Biochemist: The target is tRNA1(Val) (adenine(37)-N6)-methyltransferase.

Target sequence: MGDDMLKTGERVDDLQLENLRIIQNPDWFCFGIDAVLLSSFAFARKKEKVVDLGTGTGIIPLLMYGKYKPSKIIGVEIQSQVAEMARRSIELNKLEEKIEIYEGDIKDCFRTIGINSFDVVVSNPPYKKSDTGLKNPEDKKAISRHEILINLDELIFSASRLLKGYGRFYMIHRPERLKDIIVGLSNHKFALKRIRFVHPKIDKEPNMVLIEAVKAGGEFLKVEKPLFVYDENGNYTEEVLKMYNMGDR

Starting minibinder sequence: MKRSRKLKKALKKVRSILKQYMRWMKKESKKNDNSGGEDYAKKLLRRMEKELKEIIEKHKKKKKKKDDH

A model of the two together, with the target as the first chain:
């Protein structure tokens, strides 16, 4: 059954969470630690509805379902081939009634999937700064590069349109984009509530930042203890192991 | 709302975040006996302050040119 769903170059990976599995193609699209960090930093209640903007393989919907069991998750993905693979992952886990993969542009998906309709929006956007106006040339990998490049302001606008009042927006991104994130949040009536810097090791520069923002929220902000991915010996820290559910199994 | 007031508010928020982050890094560096973490935190703060100053100056130049027309 599961193997019949695979195409050339694909494999099935175990998420070590609630017997969930995912289909990936190691040559062009795999999830990384940033999805694990974001899904652990985010939160959803069982009655809540979630949107993942730029879902890729569907990794964040699967992790969020396994951790929180929200009532509905929609993963938005613009690339037809990537969306199709993500749908097969949802089918593999028999989660079609809880997780939907919507093939569409995150810039306007709210027009179709709903305005003021969701409690939580999550996103792991591409790292490139979109205000340069430059896009990579067309080549064999250009589809991924071309469709990954998104303006942070447009992303935050879409999150604002999707969310109910007091809905929560979660994002992981590059620390050097922090000012752009804060400006975008302000432009679209979000209050930044939690922020956490992520370092590979304590003596390395932070390479990621996790944020939680609330639509029409109050002004209180908590700067959390930094997260260190690796200890001095190059092993995952205990905190990261728990996020991967490796400390218990 | 005026653009300079929005920019000033955003800069103040970033500065506050970086100061709190710096306090955490000082604490974590001492706990782990590692001054390298504190040094990188100071470096990040300097880079972000520099970028913020450049944004303010770019905004002032744009406003001045507009007023001259």
């Amino acid at each position: 059954m599961g193997d019949d769903m695979l195409k050339t170059g694909e494999r099935v990976d175990d998420l070590q969470l609630e017997n969930l599995r995912i289909i990936q193609n190691p040559d062009w699209f795999c999830f990384g630690i940033d999805a694990v960090l974001l899904s652990s930093f985010a939160f959803a209640r069982k009655k809540e509805k979630v949107v993942d903007l730029g879902t890729g393989t569907g990794i964040i919907p699967l992790l969020m379902y396994g951790k929180y069991k929200p009532s509905k998750i929609i993963g938005v993905e613009i690339q037809s081939q990537v969306a199709e693979m993500a749908r097969r992952s949802i089918e593999l886990n028999k989660l079609e009634e809880k997780i939907e993969i919507y093939e569409g542009d995150i810039k306007d998906c709210f027009r179709t999937i709903g305005i003021n309709s969701f409690d939580v929006v999550v996103s792991n956007p591409p790292y490139k700064k979109s205000d340069t106006g430059l896009k990579n040339p067309e080549d064999k990998k250009a589809i991924s590069r071309h469709e990954i490049l998104i303006n942070l302001d447009e992303l935050i606008f879409s999150a604002s349109r999707l969310l109910k009042g007091y809905g929560r927006f979660y994002m992981i991104h590059r620390p050097e984009r922090l000012k752009d994130i804060i400006v975008g949040l302000s432009n679209h009536k979000f209050a930044l509530k939690r922020i956490r810097f992520v370092h590979p090791k304590i003596d390395k520069e932070p390479n990621m930042v996790l944020i939680e923002a609330v639509k029409a929220g109050g002004e209180f902000l908590k700067v959390e203890k930094p997260l260190f991915v690796y200890d001095e010996n190059g092993n995952y820290t205990e905190e990261v192991l728990k996020m991967y559910n490796m400390g218990d199994r | 709302m005026k653009r300079s007031r929005k920019l000033k508010k955003a800069l103040k928020k970033v500065r506050s975040i970086l100061k709190q982050y710096m306090r955490w890094m000082k604490k974590e560096s001492k706990k782990n006996d590692n001054s390298g973490g504190e040094d990188y935190a100071k470096k990040l703060l300097r880079r972000m302050e520099k970028e913020l100053k450049e944004i303010i100056e770019k905004h002032k130049k744009k406003k001045k040119k507009k007023d001259d027309h």

Structural biologist: The structures and all effects on binding discussed here are computed predictions, not measurements.

Biochemist: What does L18F do in the binder's first helix?

Structural biologist: It is predicted to strengthen binding. The leucine only grazes the target's F197, whereas the phenylalanine rests against it, so the larger aromatic side chain probably fills the space better. Nearby, the binder's Q20 gains hydrogen bonds to the target backbone at L221 and V223. This variant becomes the template, the design that subsequent replacements are made in and compared with.

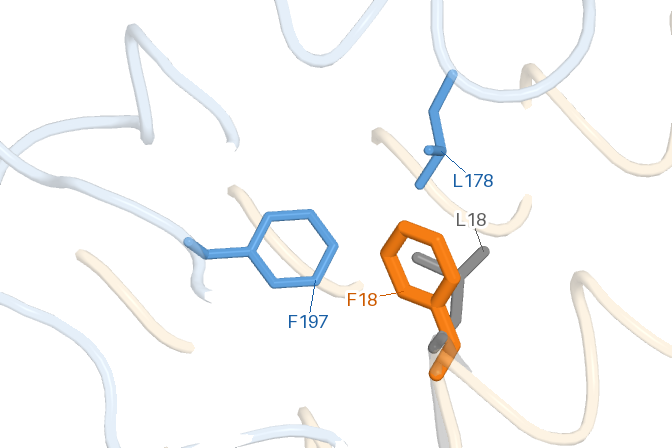
L18F beside the target's L178 and F197, with the old side chain in gray, the new one in orange and target residues in blue. The close-ups each come from a single predicted structure, whose polar contacts are dashed; the text follows the consensus of the predictions, so the two can differ.

Biochemist: What about Y21M together with E28R, in the same helix?

Structural biologist: The pair ranks far lower, and the binder has no reliably predicted position on the target. In the template, Y21 lies against the target's F197 and P226 and hydrogen-bonds to H199, while E28 forms a salt bridge with the target's K225. Methionine lacks the ring and hydroxyl, and arginine brings a positive charge toward a lysine. Either could be responsible, and we keep neither.

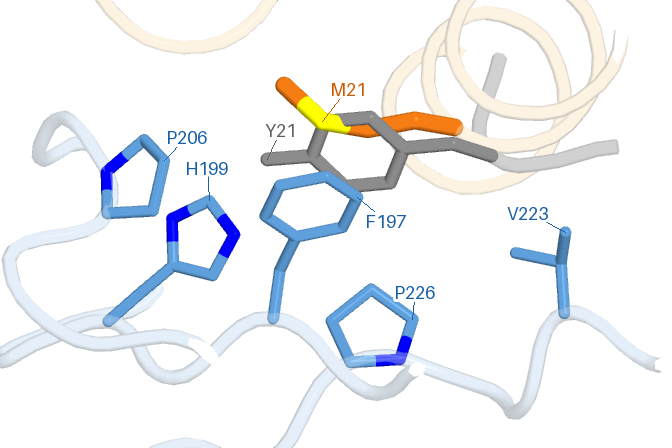
Position 21 in the Y21M replacement, with target residues F197, H199, P206, V223 and P226.

Biochemist: And K31Q, near the end of that helix?

Structural biologist: It is computed to be unfavorable. K31 sits close to the target's K225, so removing a like charge might seem helpful, but the glutamine finds no stable partner. The binder's N34 and G37 also lose contact with the target's I202. The local chemistry doesn't explain the result, and the lysine stays.

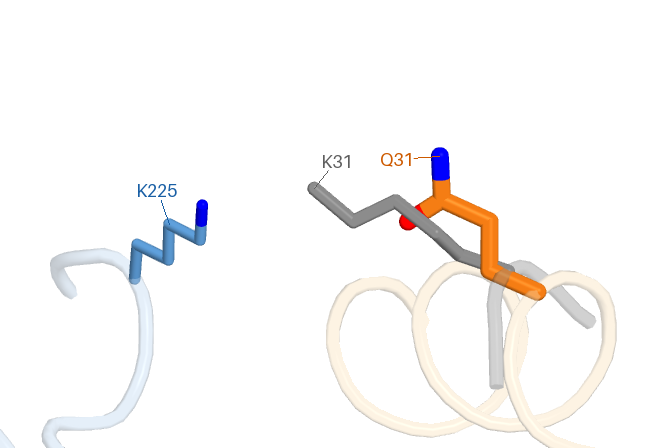
The K31Q replacement and the target's K225.

Biochemist: How does the binder fare with W24E and M25D?

Structural biologist: They are predicted to be strongly deleterious, leaving no trustworthy model of the complex. W24 normally hydrogen-bonds to the target backbone at V223 and lies along E224, K225 and P226. M25 nestles against the target's H199, P226 and F228. Two acidic side chains probably cannot cover this surface, since burying them means stripping away their water. Their separate effects are unknown, and the template is unchanged.

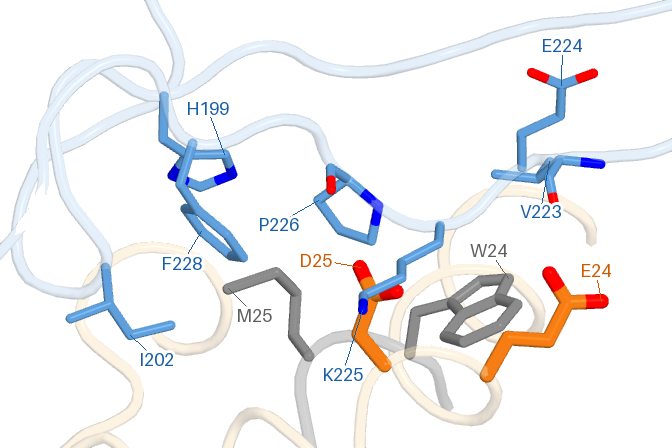
W24E and M25D laid onto the template's pose, with target residues H199, I202, V223 to P226 and F228.

Biochemist: What happens with I17V in the first helix and Y40N in the second?

Structural biologist: This variant ranks higher and becomes the template. Valine gives up the isoleucine's contact with the target's I182 but keeps the hydrophobic patch of I195, F197, L221 and V223. At position 40, tyrosine leans on the target's K204 and E205; asparagine keeps E205 and adds a hydrogen bond to the D203 backbone.

The binder's A10 also reaches the target's V183, and its V14 reaches K179 and I182. A closer fit of the first helix or the new hydrogen bond could explain the gain, but neither replacement can be credited alone.

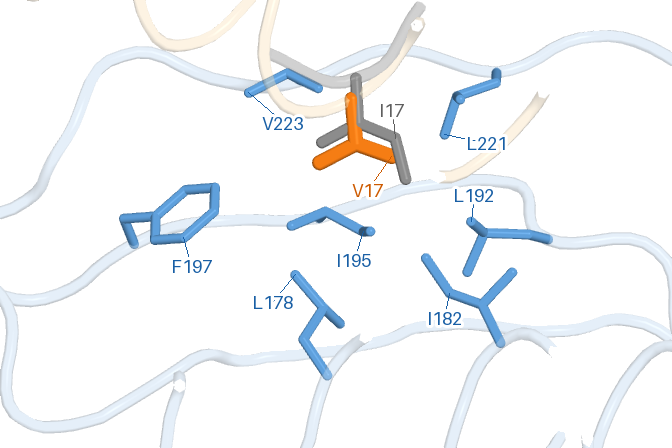
I17V among target residues L178, I182, L192, I195, F197, L221 and V223.

Biochemist: W24Y exchanges one aromatic residue for another. What is the result?

Structural biologist: It is predicted to weaken binding greatly. Tyrosine still lies along the target's E224, K225 and P226, but loses both the packing and the backbone hydrogen bond that tryptophan has with V223. The binder's Q20 loses its hydrogen bond to V223 too, and V17 parts from the target's L221. The larger indole ring seems to seat the helix better along this stretch, so W24 remains.

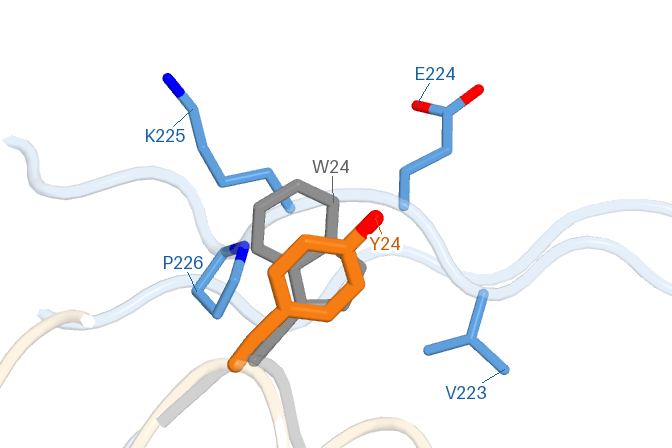
W24Y next to the target's V223, E224, K225 and P226.

Biochemist: What does F18Q give?

Structural biologist: It ranks lower. In the current template, F18 touches both L178 and F197 of the target, while glutamine makes no lasting contact. A flexible polar amide is presumably a poor match for these nonpolar neighbors. That fits the earlier preference for phenylalanine over leucine, and F18 is retained.

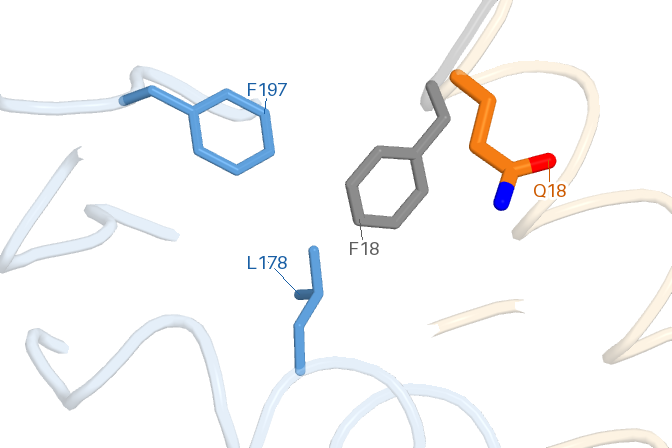
F18Q with the target's L178 and F197.

Biochemist: And K9Q, earlier in the first helix?

Structural biologist: It is predicted to be neutral. Neither lysine nor glutamine engages the target consistently, so this charge appears to matter little to the interface. We continue with K9.

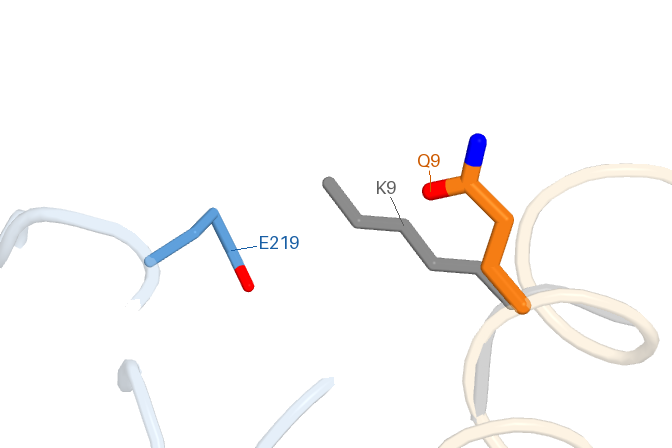
The K9Q replacement and the target's E219.

Biochemist: What is the effect of E28Y?

Structural biologist: It is computed to be unfavorable. In this template the glutamate rests on the target's K225 and F228. Tyrosine keeps F228 and reaches I202 and P226, but leaves K225. Meanwhile the binder's Y21 loses its packing against the target's P226, and W24 its packing against V223. The added ring may gain its contacts at the expense of its neighbors, and we don't adopt it.

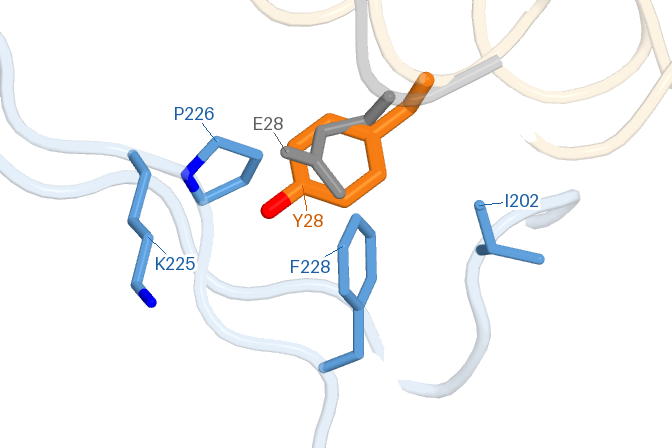
E28Y with target residues I202, K225, P226 and F228.

Biochemist: Suppose F18L is combined with W24Y?

Structural biologist: The combination is predicted to weaken binding, so the template stands. Leucine only brushes the target's L178 and F197, where phenylalanine sits firmly. This time tyrosine keeps the tryptophan's contacts, including the hydrogen bond to the target's V223, so it is capable of making that bond. As with W24Y alone, however, the binder's Q20 loses its own bond to V223 and V17 loses the target's L221. The drop is smaller than for W24Y alone, a reminder that effects need not add up.

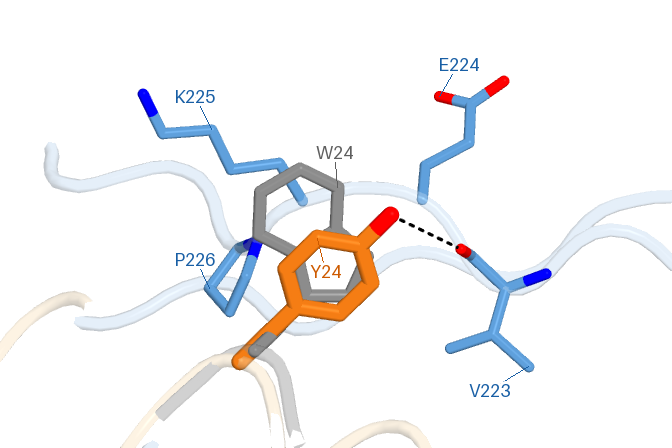
The W24Y replacement in this variant, with the target's V223, E224, K225 and P226.

Biochemist: How about G36K and E51Q, both in the second helix?

Structural biologist: They rank about level with the template and are not carried forward. The new lysine lies against the target's D203, which glycine hardly reaches, though the binder's N34 loses that contact. Glutamine 51 still rests on the target's K179 but cannot form the glutamate's salt bridge. Either the bridge contributes little or the two replacements offset each other.

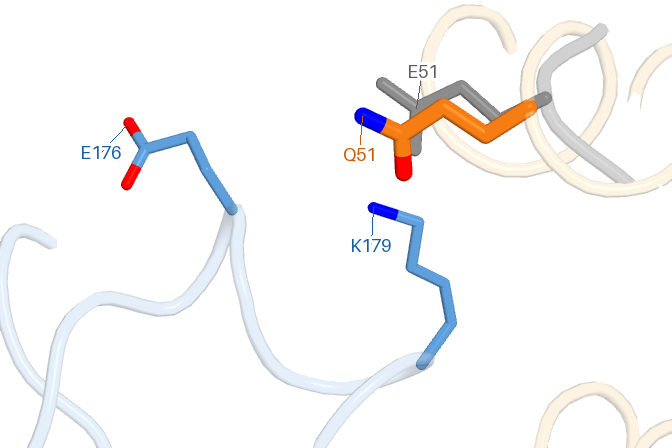
E51Q near the target's E176 and K179.

Biochemist: What does V17F do?

Structural biologist: It is predicted to be strongly deleterious. Phenylalanine keeps all the valine's partners and adds the target's L178, but the binder's F18 loses L178, its A10 loses V183 and its V14 loses K179. My inference is that the ring is too bulky for a site that accommodates valine or isoleucine, and disturbs how the helix sits. V17 stays.

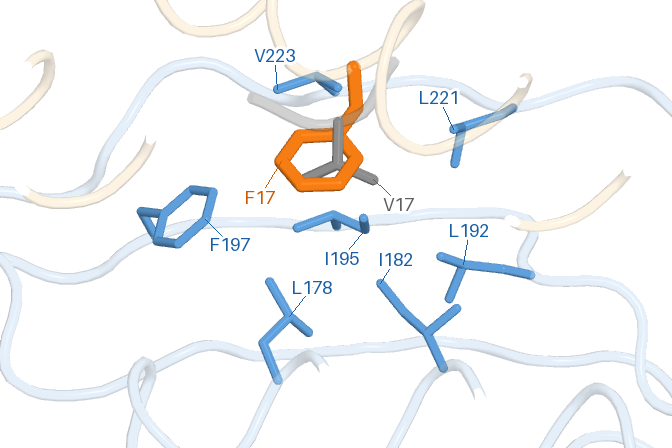
V17F among target residues L178, I182, L192, I195, F197, L221 and V223.

Biochemist: And L44F in the second helix?

Structural biologist: The predicted binding is essentially unchanged. Leucine touches the target's P206, and phenylalanine extends to P175, F197 and E205 as well. But the binder's F18 loses both L178 and F197, so the new ring may simply trade one set of contacts for another. The template keeps L44.

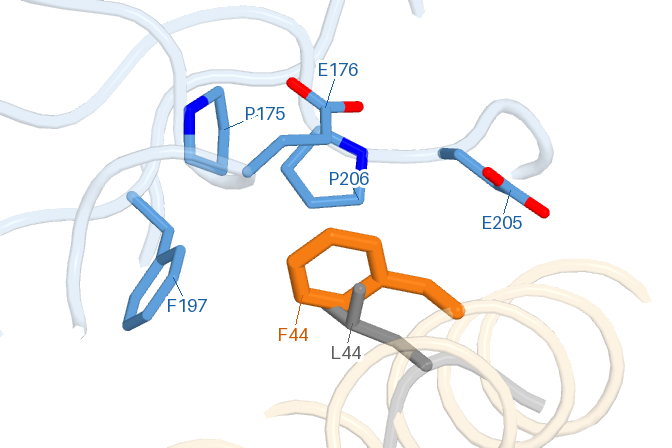
L44F with target residues P175, E176, F197, E205 and P206.

Biochemist: What comes of Y21L?

Structural biologist: It ranks far lower. Leucine preserves the contacts with the target's F197 and P226 but loses H199, which tyrosine both leans on and hydrogen-bonds to. Further along the helix, the binder's A10, V14 and V17 each lose a hydrophobic partner. Nonpolar bulk alone appears insufficient here, consistent with the earlier variant containing Y21M, and the tyrosine is kept.

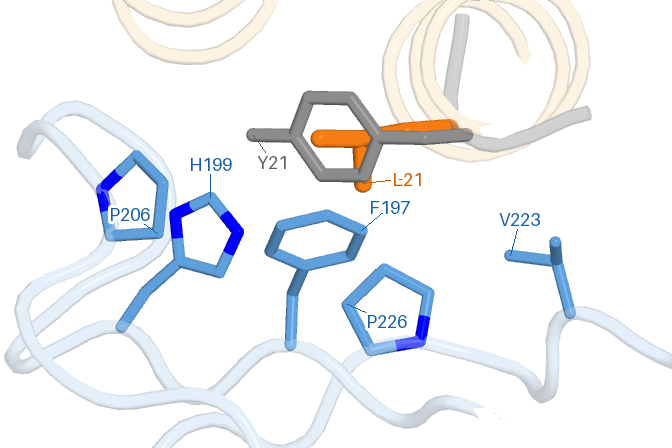
Y21L with target residues F197, H199, P206, V223 and P226.

Biochemist: How does K13I compare?

Structural biologist: It is computed to be unfavorable. The lysine forms a salt bridge with the target's E219, and isoleucine exchanges this for contact with I182. The binder's F18 also loses the target's L178, and Y21 no longer packs against H199. Charge pairing seems more useful here than extra hydrophobic surface, so K13 remains.

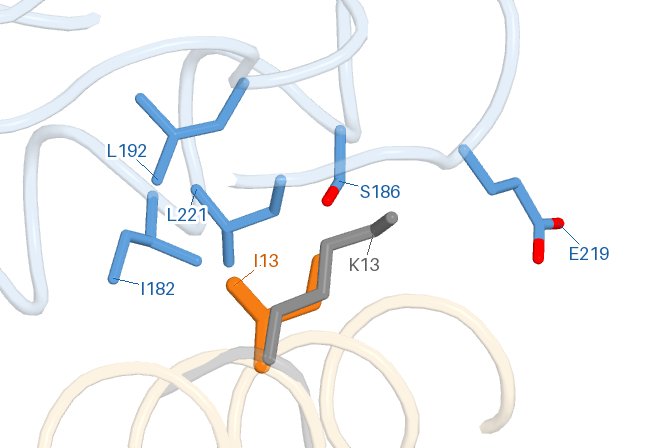
K13I with target residues I182, S186, L192, E219 and L221.

Biochemist: What about E28N?

Structural biologist: It is predicted to weaken binding. The shorter, neutral asparagine only skims the target's P226 and F228, and loses the glutamate's contact with K225. Tyrosine also leaves K225, which suggests that glutamate's reach and negative charge suit this spot, even without a steady salt bridge in the template. E28 stays.

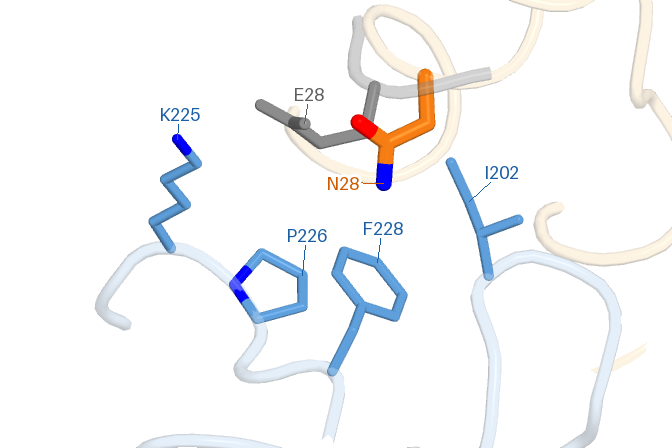
E28N with target residues I202, K225, P226 and F228.

Biochemist: Which design is best overall?

Structural biologist: The one carrying I17V, L18F and Y40N. It ranks far higher than the starting design, and its interface is predicted with confidence.

Final sequence: MKRSRKLKKALKKVRSVFKQYMRWMKKESKKNDNSGGEDNAKKLLRRMEKELKEIIEKHKKKKKKKDDH

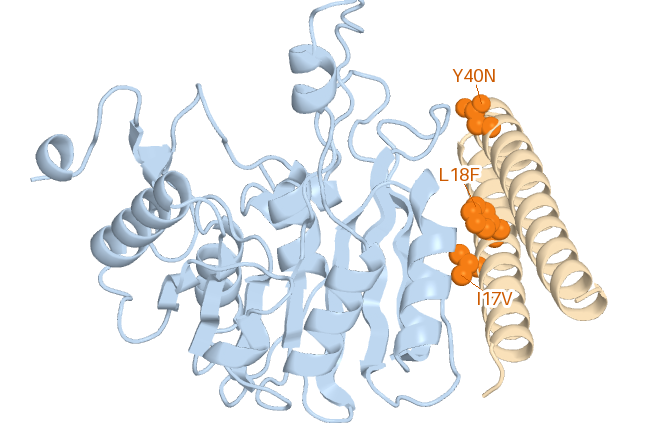
The final complex, with the target in pale blue, the binder in pale orange and side chains that differ from the start as orange spheres.

Biochemist: So what does this target want from a binder?

Structural biologist: The predictions favor an interface carried mainly by the first helix. They call for a compact aliphatic residue at binder position 17, against the target's I195, F197, L221 and V223, and phenylalanine at 18, against L178 and F197. Tyrosine at 21 supplies a ring and a hydrogen bond to H199, and tryptophan at 24 covers V223 to P226. The binder's Q20 and M25 support these in the model, though neither is varied alone.

Around that core, the predictions favor keeping the binder's K13 opposite the target's E219, and its E28 and K31 near K225. N40 reaches the target's D203 backbone, but its benefit cannot be separated from that of V17. Positions 9 and 44, and the pair 36 and 51, tolerate the replacements tried.

The predictions argue against a bulky ring at 17, a polar residue at 18, losing the tyrosine at 21, shrinking the tryptophan at 24, or making 24 and 25 both acidic. Added contacts are not expected to help when they displace those the neighboring residues already make.